Antibody recognition of a DUF4160 domain-containing protein

A loop tyrosine was the most distinctive residue of this site on a DUF4160 domain-containing protein from Pseudomonadota. The starting antibody Fv surrounded it with two phenylalanines and an aspartate from its light chain. All structures and outcomes here were computed, and no measured affinity supports them.

Target sequence: MPTLATFSTFVIRMYFEDHNPPHVHVVGPEFAAKVVIADGRVIRGALPARAEREAADWIAANRALLMAKWAEFQ

Starting Fv: VH: QVQLKESGPGLVAPSQSLSITCTVSGFSVTSIIASWIRQPPGKGLEWLGVITKAGTAYYNSAFLSRLSISKDNSKSQVFLKMNSLQTDDTAIYYCVRRLSGSSVVWGAGTTVTVSS VL: DVLMTQTPLSLPVSLGDQASISCRSSQSLGDPLEPGFLEWYLQKPGQSPQLLIYKVSNRASGVPDRFSGSGSGTDFTLKINRVEAEDLGLYYCFQNFDYSHTFGGGTKLEIK

Co-folded model of the target and the binder:
């Protein structure tokens, strides 16, 4: 199971052979969103404001790692 | 039109190593992705592993200690090596590549028989 | 690893029947935004397998619309509406959700 990070109210996952653009899934008990790695924007679903900020900050801090992991999963 | 062709040894003695080459043709490829799948006689499909564009390989955990997948992008080839063969490694070995979400190409397979 | 359990192991039919094949996974193959990372393959006698369905319900290129996939979470179904002779063979479900991908055990679709 490709969980990349765990937060208090959500996890960040990446799936094999997923479609472009490069993205991660932010999944909580009552919410889920697809978030673009390059700029942190939500392209599907919705996040609470706090989860969106926390996920975007973590993605920005780990962008190179996430893009490398995306390439591995393709 | 993309084609995959497996080339292997046919007959291998127990305890020896297996080497199979998959050659990809019909497409200009700068980086090759391929999976390996086998099918023992009269049995189901068994996924062995994959090599990614980046050259990272992922393996079926049951084979992790004796299986190696590598590639040569300049020759459009993907390689399977399996050590310590036993008779239950007798199977048809396939290389497989996804072209798109809706399209997957399988080779015709190469039969490997492990027998003394 | 994710265990994939297919039922039935053998499915005898008459031509024109509806056929239904079940696949169950030991863990969820997706999340709320994805129906799942589950595929169906057909291996006709003497041939290499071919992709029928990807991501649970999407037909691969050239697959007739009498084939349909459904399900989510851990339970998935392949249906064949009005079985034809060319549909006979071995059917496999396949998960590509986990690092170690796995096939189901297979279902043989055959004439009664």
């Amino acid at each position: 199971m490709p969980t990349l990070a765990t937060f208090s109210t959500f996890v960040i996952r990446m799936y094999f052979e997923d479609h472009n653009p490069p993205h991660v899934h932010v999944v909580g008990p009552e919410f889920a969103a697809k978030v673009v790695i390059a700029d942190g924007r939500v392209i599907r679903g919705a996040l609470p404001a706090r989860a969106e900020r926390e996920a975007a900050d973590w993605i920005a801090a780990n962008r190179a790692l996430l893009m490398a992991k995306w390439a591995e999963f393709q | 039109q993309v084609q995959l062709k497996e080339s292997g040894p046919g007959l291998v003695a127990p305890s020896q190593s297996l080497s199979i080459t998959c050659t990809v043709s019909g497409f200009s490829v700068t980086s090759i992705i391929a999976s390996w799948i086998r099918q023992p006689p009269g049995k189901g499909l068994e996924w062995l592993g994959v090599i990614t564009k980046a050259g990272t390989a992922y393996y079926n955990s049951a084979f992790l200690s004796r299986l190696s997948i590598s590639k040569d992008n300049s020759k459009s080839q993907v390689f399977l090596k399996m050590n310590s063969l036993q008779t239950d490694d007798t199977a048809i070995y396939y290389c497989v590549r996804r072209l798109s979400g809706s399209s997957v190409v399988w080779g015709a397979g190469t039969t490997v028989t492990v027998s003394s | 690893d994710v265990l994939m359990t297919q039922t039935p192991l053998s499915l005898p039919v008459s031509l024109g029947d509806q056929a239904s094949i079940s696949c169950r996974s030991s863990q969820s193959l997706g999340d709320p935004l994805e129906p799942g990372f589950l595929e169906w393959y057909l291996q006709k006698p003497g041939q290499s397998p071919q992709l029928l369905i990807y991501k649970v319900s999407n037909r691969a290129s050239g697959v007739p619309d009498r084939f349909s996939g459904s399900g989510s979470g851990t339970d998935f179904t392949l249906k064949i509406n009005r079985v034809e002779a060319e549909d006979l063979g071995l059917y496999y479900c396949f998960q590509n959700f986990d690092y170690s991908h796995t096939f189901g055990g297979g279902t043989k679709l055959e004439i009664k």

Numbering is sequential along each chain rather than by an antibody convention. Binder residues are marked heavy-chain or light-chain, and all others belong to the target. The tyrosine, Y15, shared its loop with F16, E17 and D18, while nearby strands supplied H25, V27 and A32 to K34, and a helix supplied E72. Each variant was made from, and compared with, the best design up to that point, called the parent sequence.

Variant 1. Light-chain D31->Y replaced a CDR-L1 aspartate that hydrogen-bonded to the target's Y15 and H25 and lay against Y15 and V27. All told, the variant was predicted to bind more weakly. It could not be placed reliably on the target, so its contacts were unknown. A bulky ring probably could not reproduce the hydrogen bonds of a compact carboxylate.

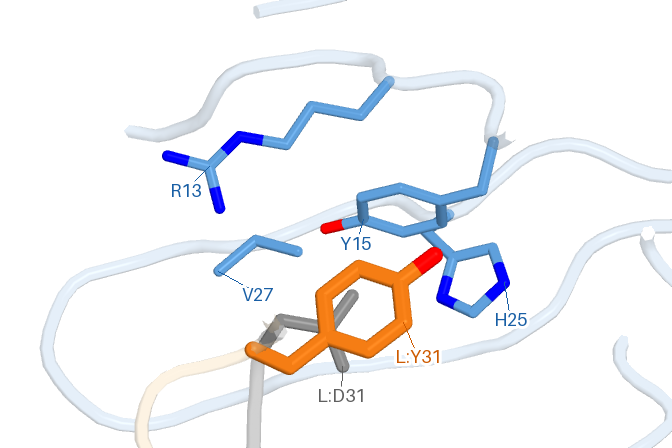
Light-chain D31->Y is laid onto the parent pose near R13, Y15, H25 and V27, with the old side chain gray, the new one orange and target residues blue. The close-ups each come from a single predicted structure, whose polar contacts are dashed; a bond that most other predictions lack is treated as absent in the text.

Variant 2. Heavy-chain T56->S altered a CDR-H2 threonine that only grazed the target's E72. With this edit, the modelled complex stayed about as stable as before. Serine brushed E72 in the same way, suggesting that the missing methyl group had contributed little. The parent sequence was kept.

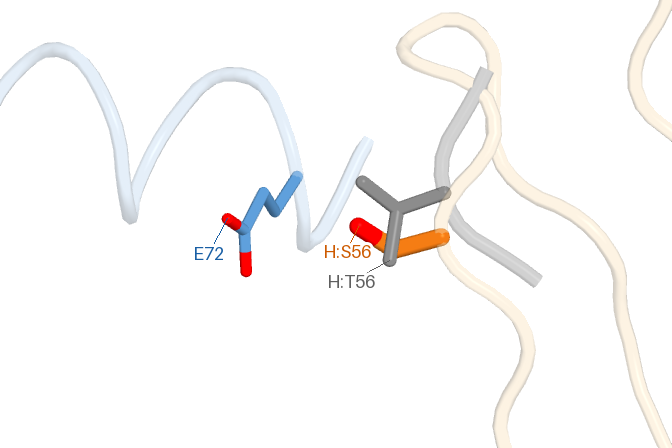
Heavy-chain T56->S is shown beside the target's E72.

Variant 3. Light-chain L33->F enlarged a CDR-L1 leucine that rested against the target's A32, A33, K34 and R44. Predicted engagement of the target waned. No dependable binding pose emerged. Both side chains are hydrophobic, so shape was the likelier problem: a flat, rigid ring may not have fitted where branched leucine did.

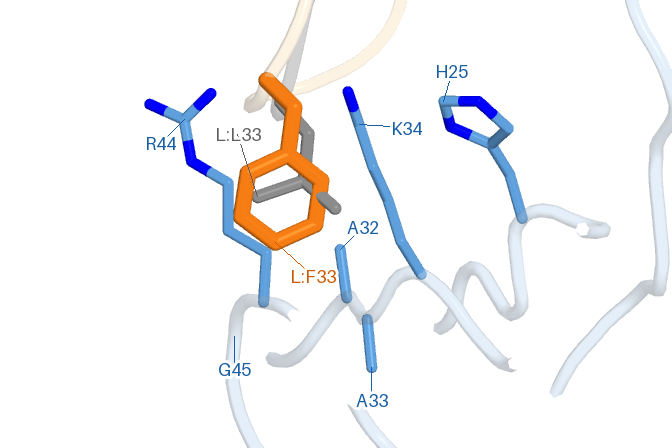
Light-chain L33->F is shown with the target's H25, A32, A33, K34, R44 and G45.

Variant 4. Light-chain D98->S shortened a CDR-L3 aspartate that hydrogen-bonded to the backbone of the target's M1. The edit left the predicted interaction essentially alone and was not adopted. Serine lost the bond and made only glancing contact with M1 and F16. Apparently neither the bond nor the charge was indispensable when the replacement was small and polar.

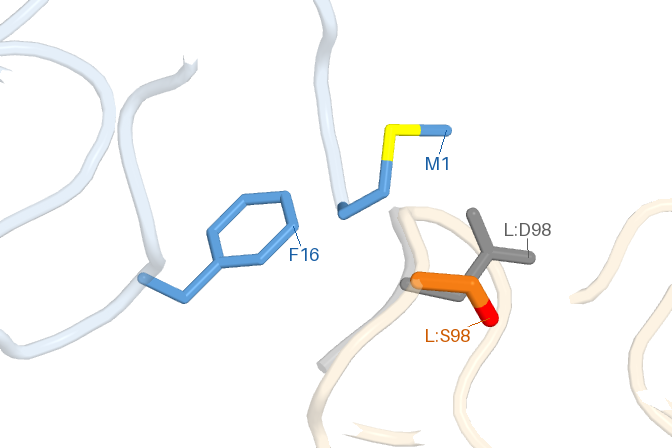
Light-chain D98->S is shown with the target's M1 and F16.

Variant 5. Light-chain F97->Y added a hydroxyl to a CDR-L3 ring that leaned on the target's M1 and Y15. Computed affinity held roughly steady, and the parent sequence stood. Tyrosine preserved those contacts and also reached P2. The ring shared by both residues probably did the useful work.

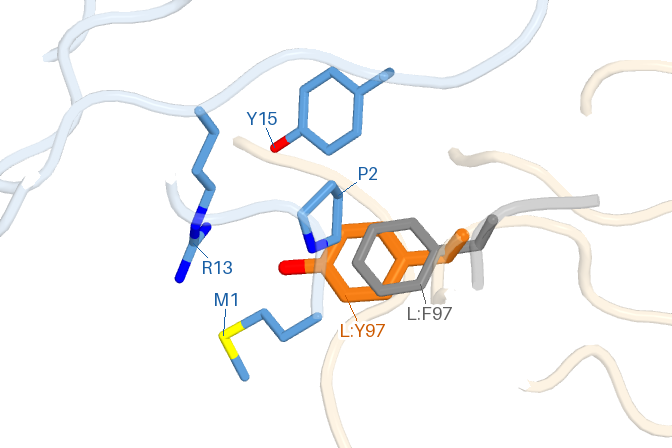
Light-chain F97->Y is shown with the target's M1, P2, R13 and Y15.

Variant 6. Heavy-chain R98->Q neutralized a CDR-H3 arginine that formed a salt bridge with the target's E17. Judged against the parent sequence, the predicted hold was neither appreciably firmer nor looser, and the edit was set aside. Glutamine scarcely reached E17. The hydrogen bond from heavy-chain Y58 to E72 also disappeared, as did the contact of light-chain L33 with K34. The contacts did not explain why these losses cost so little.

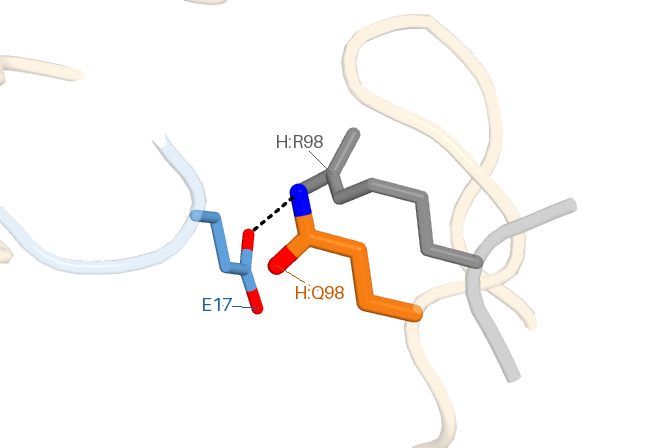
Heavy-chain R98->Q is shown beside the target's E17.

Variant 7. Heavy-chain Y58->R replaced the CDR-H2 tyrosine that hydrogen-bonded to the target's E72. This variant was predicted to bind far more strongly, and it became the parent sequence. Arginine gave up the hydrogen bond and lay against F16, close to the like-charged K69. Its guanidinium group can associate with aromatic rings, and its charge may have suited a site containing E17 and E72. No new salt bridge appeared, however, so the contacts only partly explained the gain.

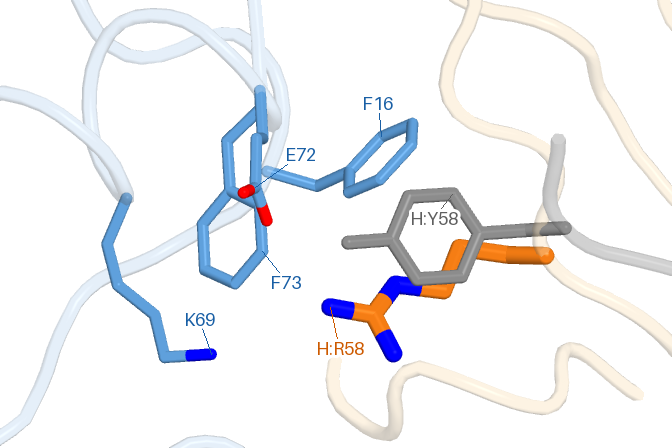
Heavy-chain Y58->R is shown with the target's F16, K69, E72 and F73.

Variant 8. Light-chain D98->Q put a longer, neutral side chain in place of the aspartate bonded to the target's M1 backbone. Owing to the edit, the modelled complex weakened. Glutamine kept the hydrogen bond and pressed against M1, but heavy-chain K53 lost contact with Q74, and light-chain Y99 with P2. Since serine had been tolerated, extra length seemed a likelier cause than lost charge, perhaps because it shifted the Fv.

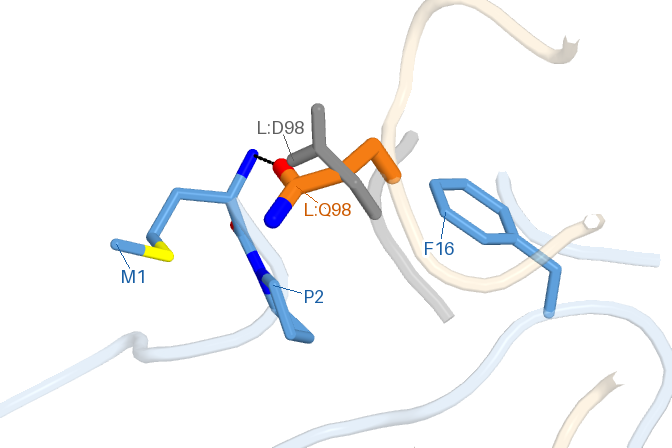
Light-chain D98->Q is shown with the target's M1, P2 and F16.

Variant 9. Heavy-chain T52->S trimmed a CDR-H2 threonine that lay against the target's E72 and hydrogen-bonded to its backbone. Predicted engagement intensified, and the edit joined heavy-chain R58 in the parent sequence. Serine only skimmed A71, E72 and Q74, while heavy-chain I33 gained contact with E17. Removing the methyl group may have let the heavy chain settle more favorably, outweighing the lost bond.

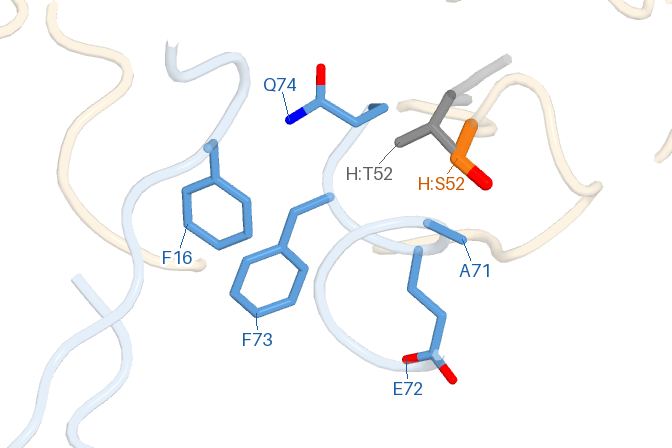
Heavy-chain T52->S is shown with the target's F16, A71, E72, F73 and Q74.

Variant 10. Light-chain F97->Y was tried in the new parent sequence, where the phenylalanine touched the target's M1 and Y15 and shared a backbone hydrogen bond with M1. The edit made little difference to the predicted interaction and was not retained. Tyrosine kept all of these contacts, as might be expected with the ring and main chain unchanged.

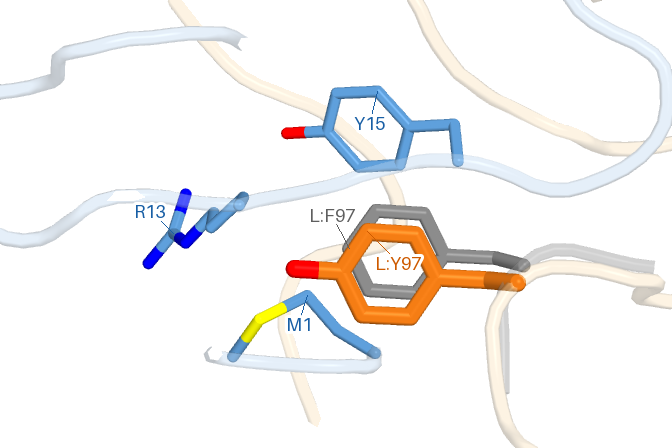
Light-chain F97->Y is shown with the target's M1, R13 and Y15.

Variant 11. Heavy-chain R58->Y restored the original tyrosine where arginine had rested on the target's F16. As a result, computed affinity decreased sharply. Tyrosine contacted F16 and F73 without recovering its bond to E72. Heavy-chain A54 gained contact with A71 and E72, and light-chain N96 hydrogen-bonded to E17, while heavy-chain I33 left E17. Touching F16 was evidently insufficient, which pointed to arginine's charge or flexibility as its advantage.

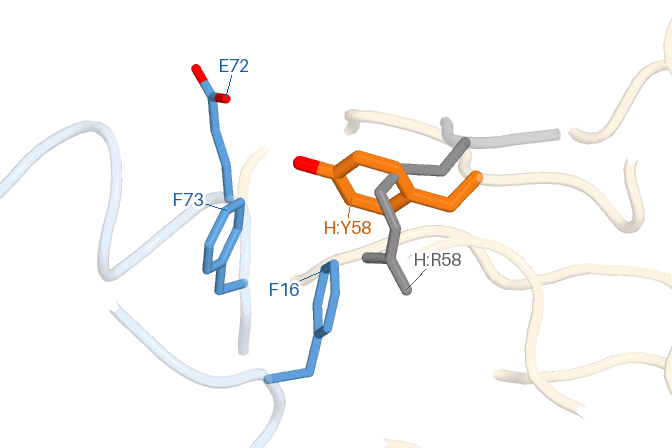
Heavy-chain R58->Y is shown with the target's F16, E72 and F73.

Variant 12. Light-chain E34->Y replaced a CDR-L1 glutamate that touched the target's H25 and formed a salt bridge with K34, though it sat near the like-charged D18. Against the parent sequence, the predicted hold was far looser. Tyrosine found no lasting partner. Heavy-chain I33 and R98 lost packing with E17, and heavy-chain K53 with Q74, although heavy-chain A54 gained A71 and E72. The glutamate's contacts probably mattered more than any repulsion from D18.

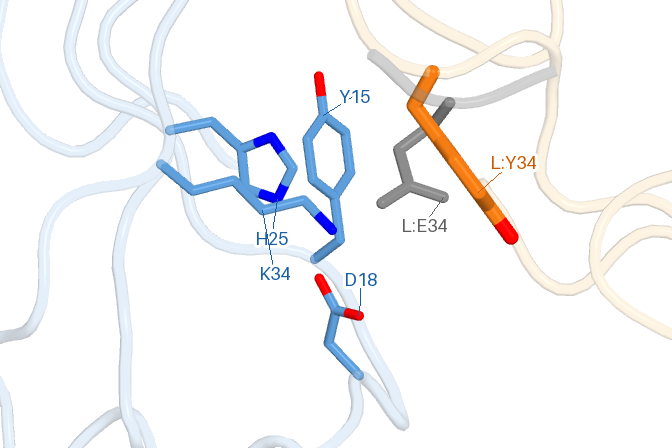
Light-chain E34->Y is shown with the target's Y15, D18, H25 and K34.

Variant 13. Heavy-chain R58->D reversed the charge of the residue lying against the target's F16. Overall, the variant was predicted to bind far more weakly. Aspartate hardly reached F16. Heavy-chain I33 lost E17 and Q74, and heavy-chain K53 lost Q74, while light-chain Y99 gained F73. Taken with the tyrosine results, this suggested a preference for both reach and positive charge, though their shares could not be separated.

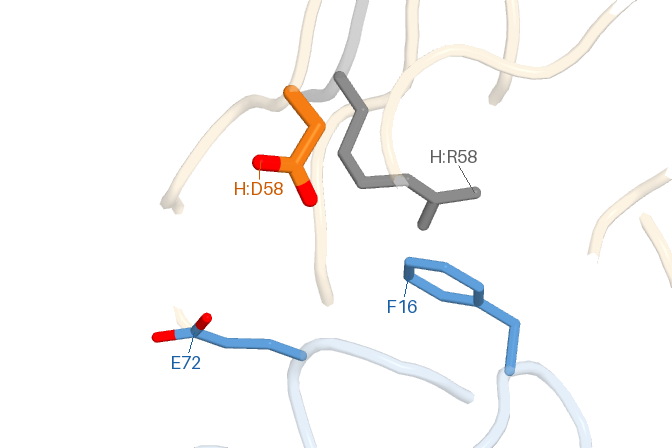
Heavy-chain R58->D is shown with the target's F16 and E72.

Variant 14. Light-chain D98->P placed proline at the CDR-L3 position that hydrogen-bonded to the target's M1 backbone. With this edit, the modelled complex weakened greatly. No trustworthy pose was obtained. Serine had also lacked the bond without penalty, so proline's restriction of the main chain was the likelier cause, perhaps distorting the loop that carried light-chain F97 and Y99.

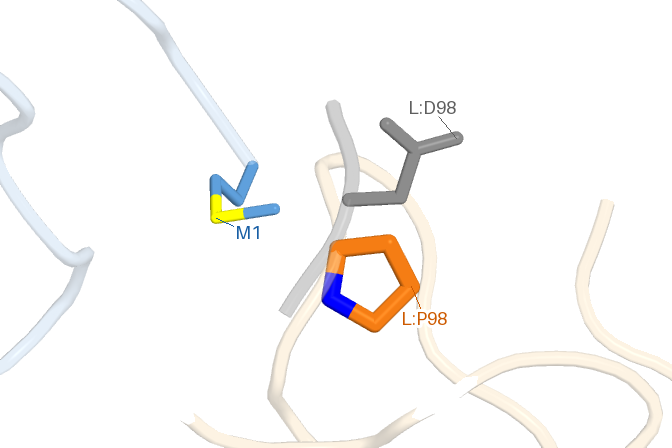
Light-chain D98->P is shown beside the target's M1.

Variant 15. Light-chain Y99->F removed the hydroxyl from a CDR-L3 ring that contacted the target's F16. Predicted engagement persisted largely unchanged, and the parent sequence was kept. Phenylalanine still met F16 and also touched P2, implying that the ring mattered more than the hydroxyl.

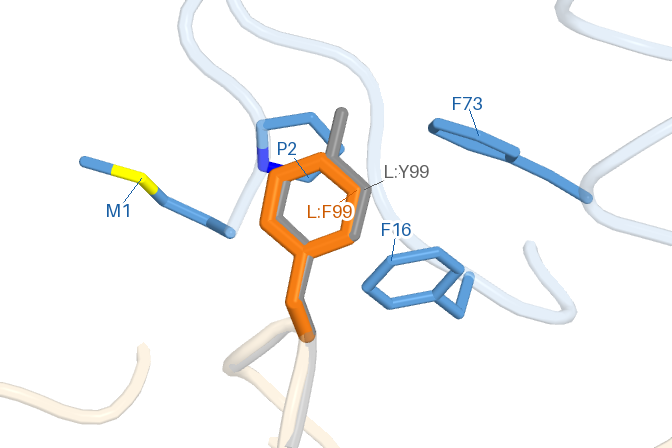
Light-chain Y99->F is shown with the target's M1, P2, F16 and F73.

The best design overall was variant 9, carrying heavy-chain Y58->R and T52->S. It was predicted to bind far more strongly than the starting Fv, and its modelled interface was of moderate confidence.

Final Fv: VH: QVQLKESGPGLVAPSQSLSITCTVSGFSVTSIIASWIRQPPGKGLEWLGVISKAGTARYNSAFLSRLSISKDNSKSQVFLKMNSLQTDDTAIYYCVRRLSGSSVVWGAGTTVTVSS VL: DVLMTQTPLSLPVSLGDQASISCRSSQSLGDPLEPGFLEWYLQKPGQSPQLLIYKVSNRASGVPDRFSGSGSGTDFTLKINRVEAEDLGLYYCFQNFDYSHTFGGGTKLEIK

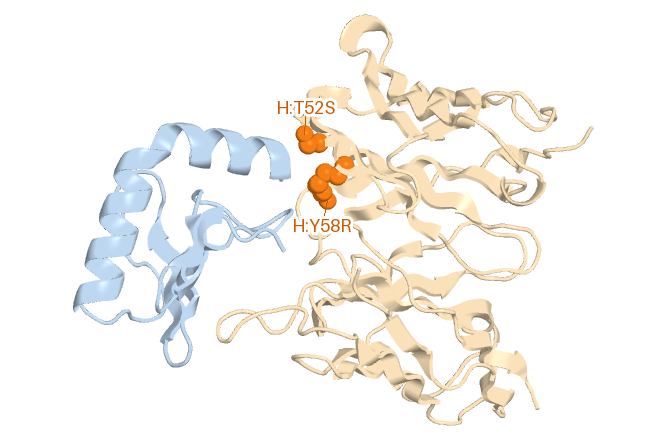
The whole final complex is shown with the target pale blue, the binder pale orange and the side chains that differ from the start as orange spheres.

For this target, the predictions favored arginine at heavy-chain 58, against F16, and the smaller serine at heavy-chain 52, beside the E72 helix. In CDR-L1 they favored keeping aspartate at light-chain 31 for Y15 and H25, leucine at 33 for the A32 to K34 strand, and glutamate at 34 for K34. Either phenylalanine or tyrosine served at light-chain 97, against M1 and Y15, and at 99, against F16, with a short polar residue between them. Heavy-chain 56 tolerated serine, and heavy-chain 98 tolerated glutamine, at least in the starting design. The computed results argued against aromatic replacements at light-chain 31, 33 and 34, glutamine or proline at light-chain 98, and tyrosine or aspartate at heavy-chain 58.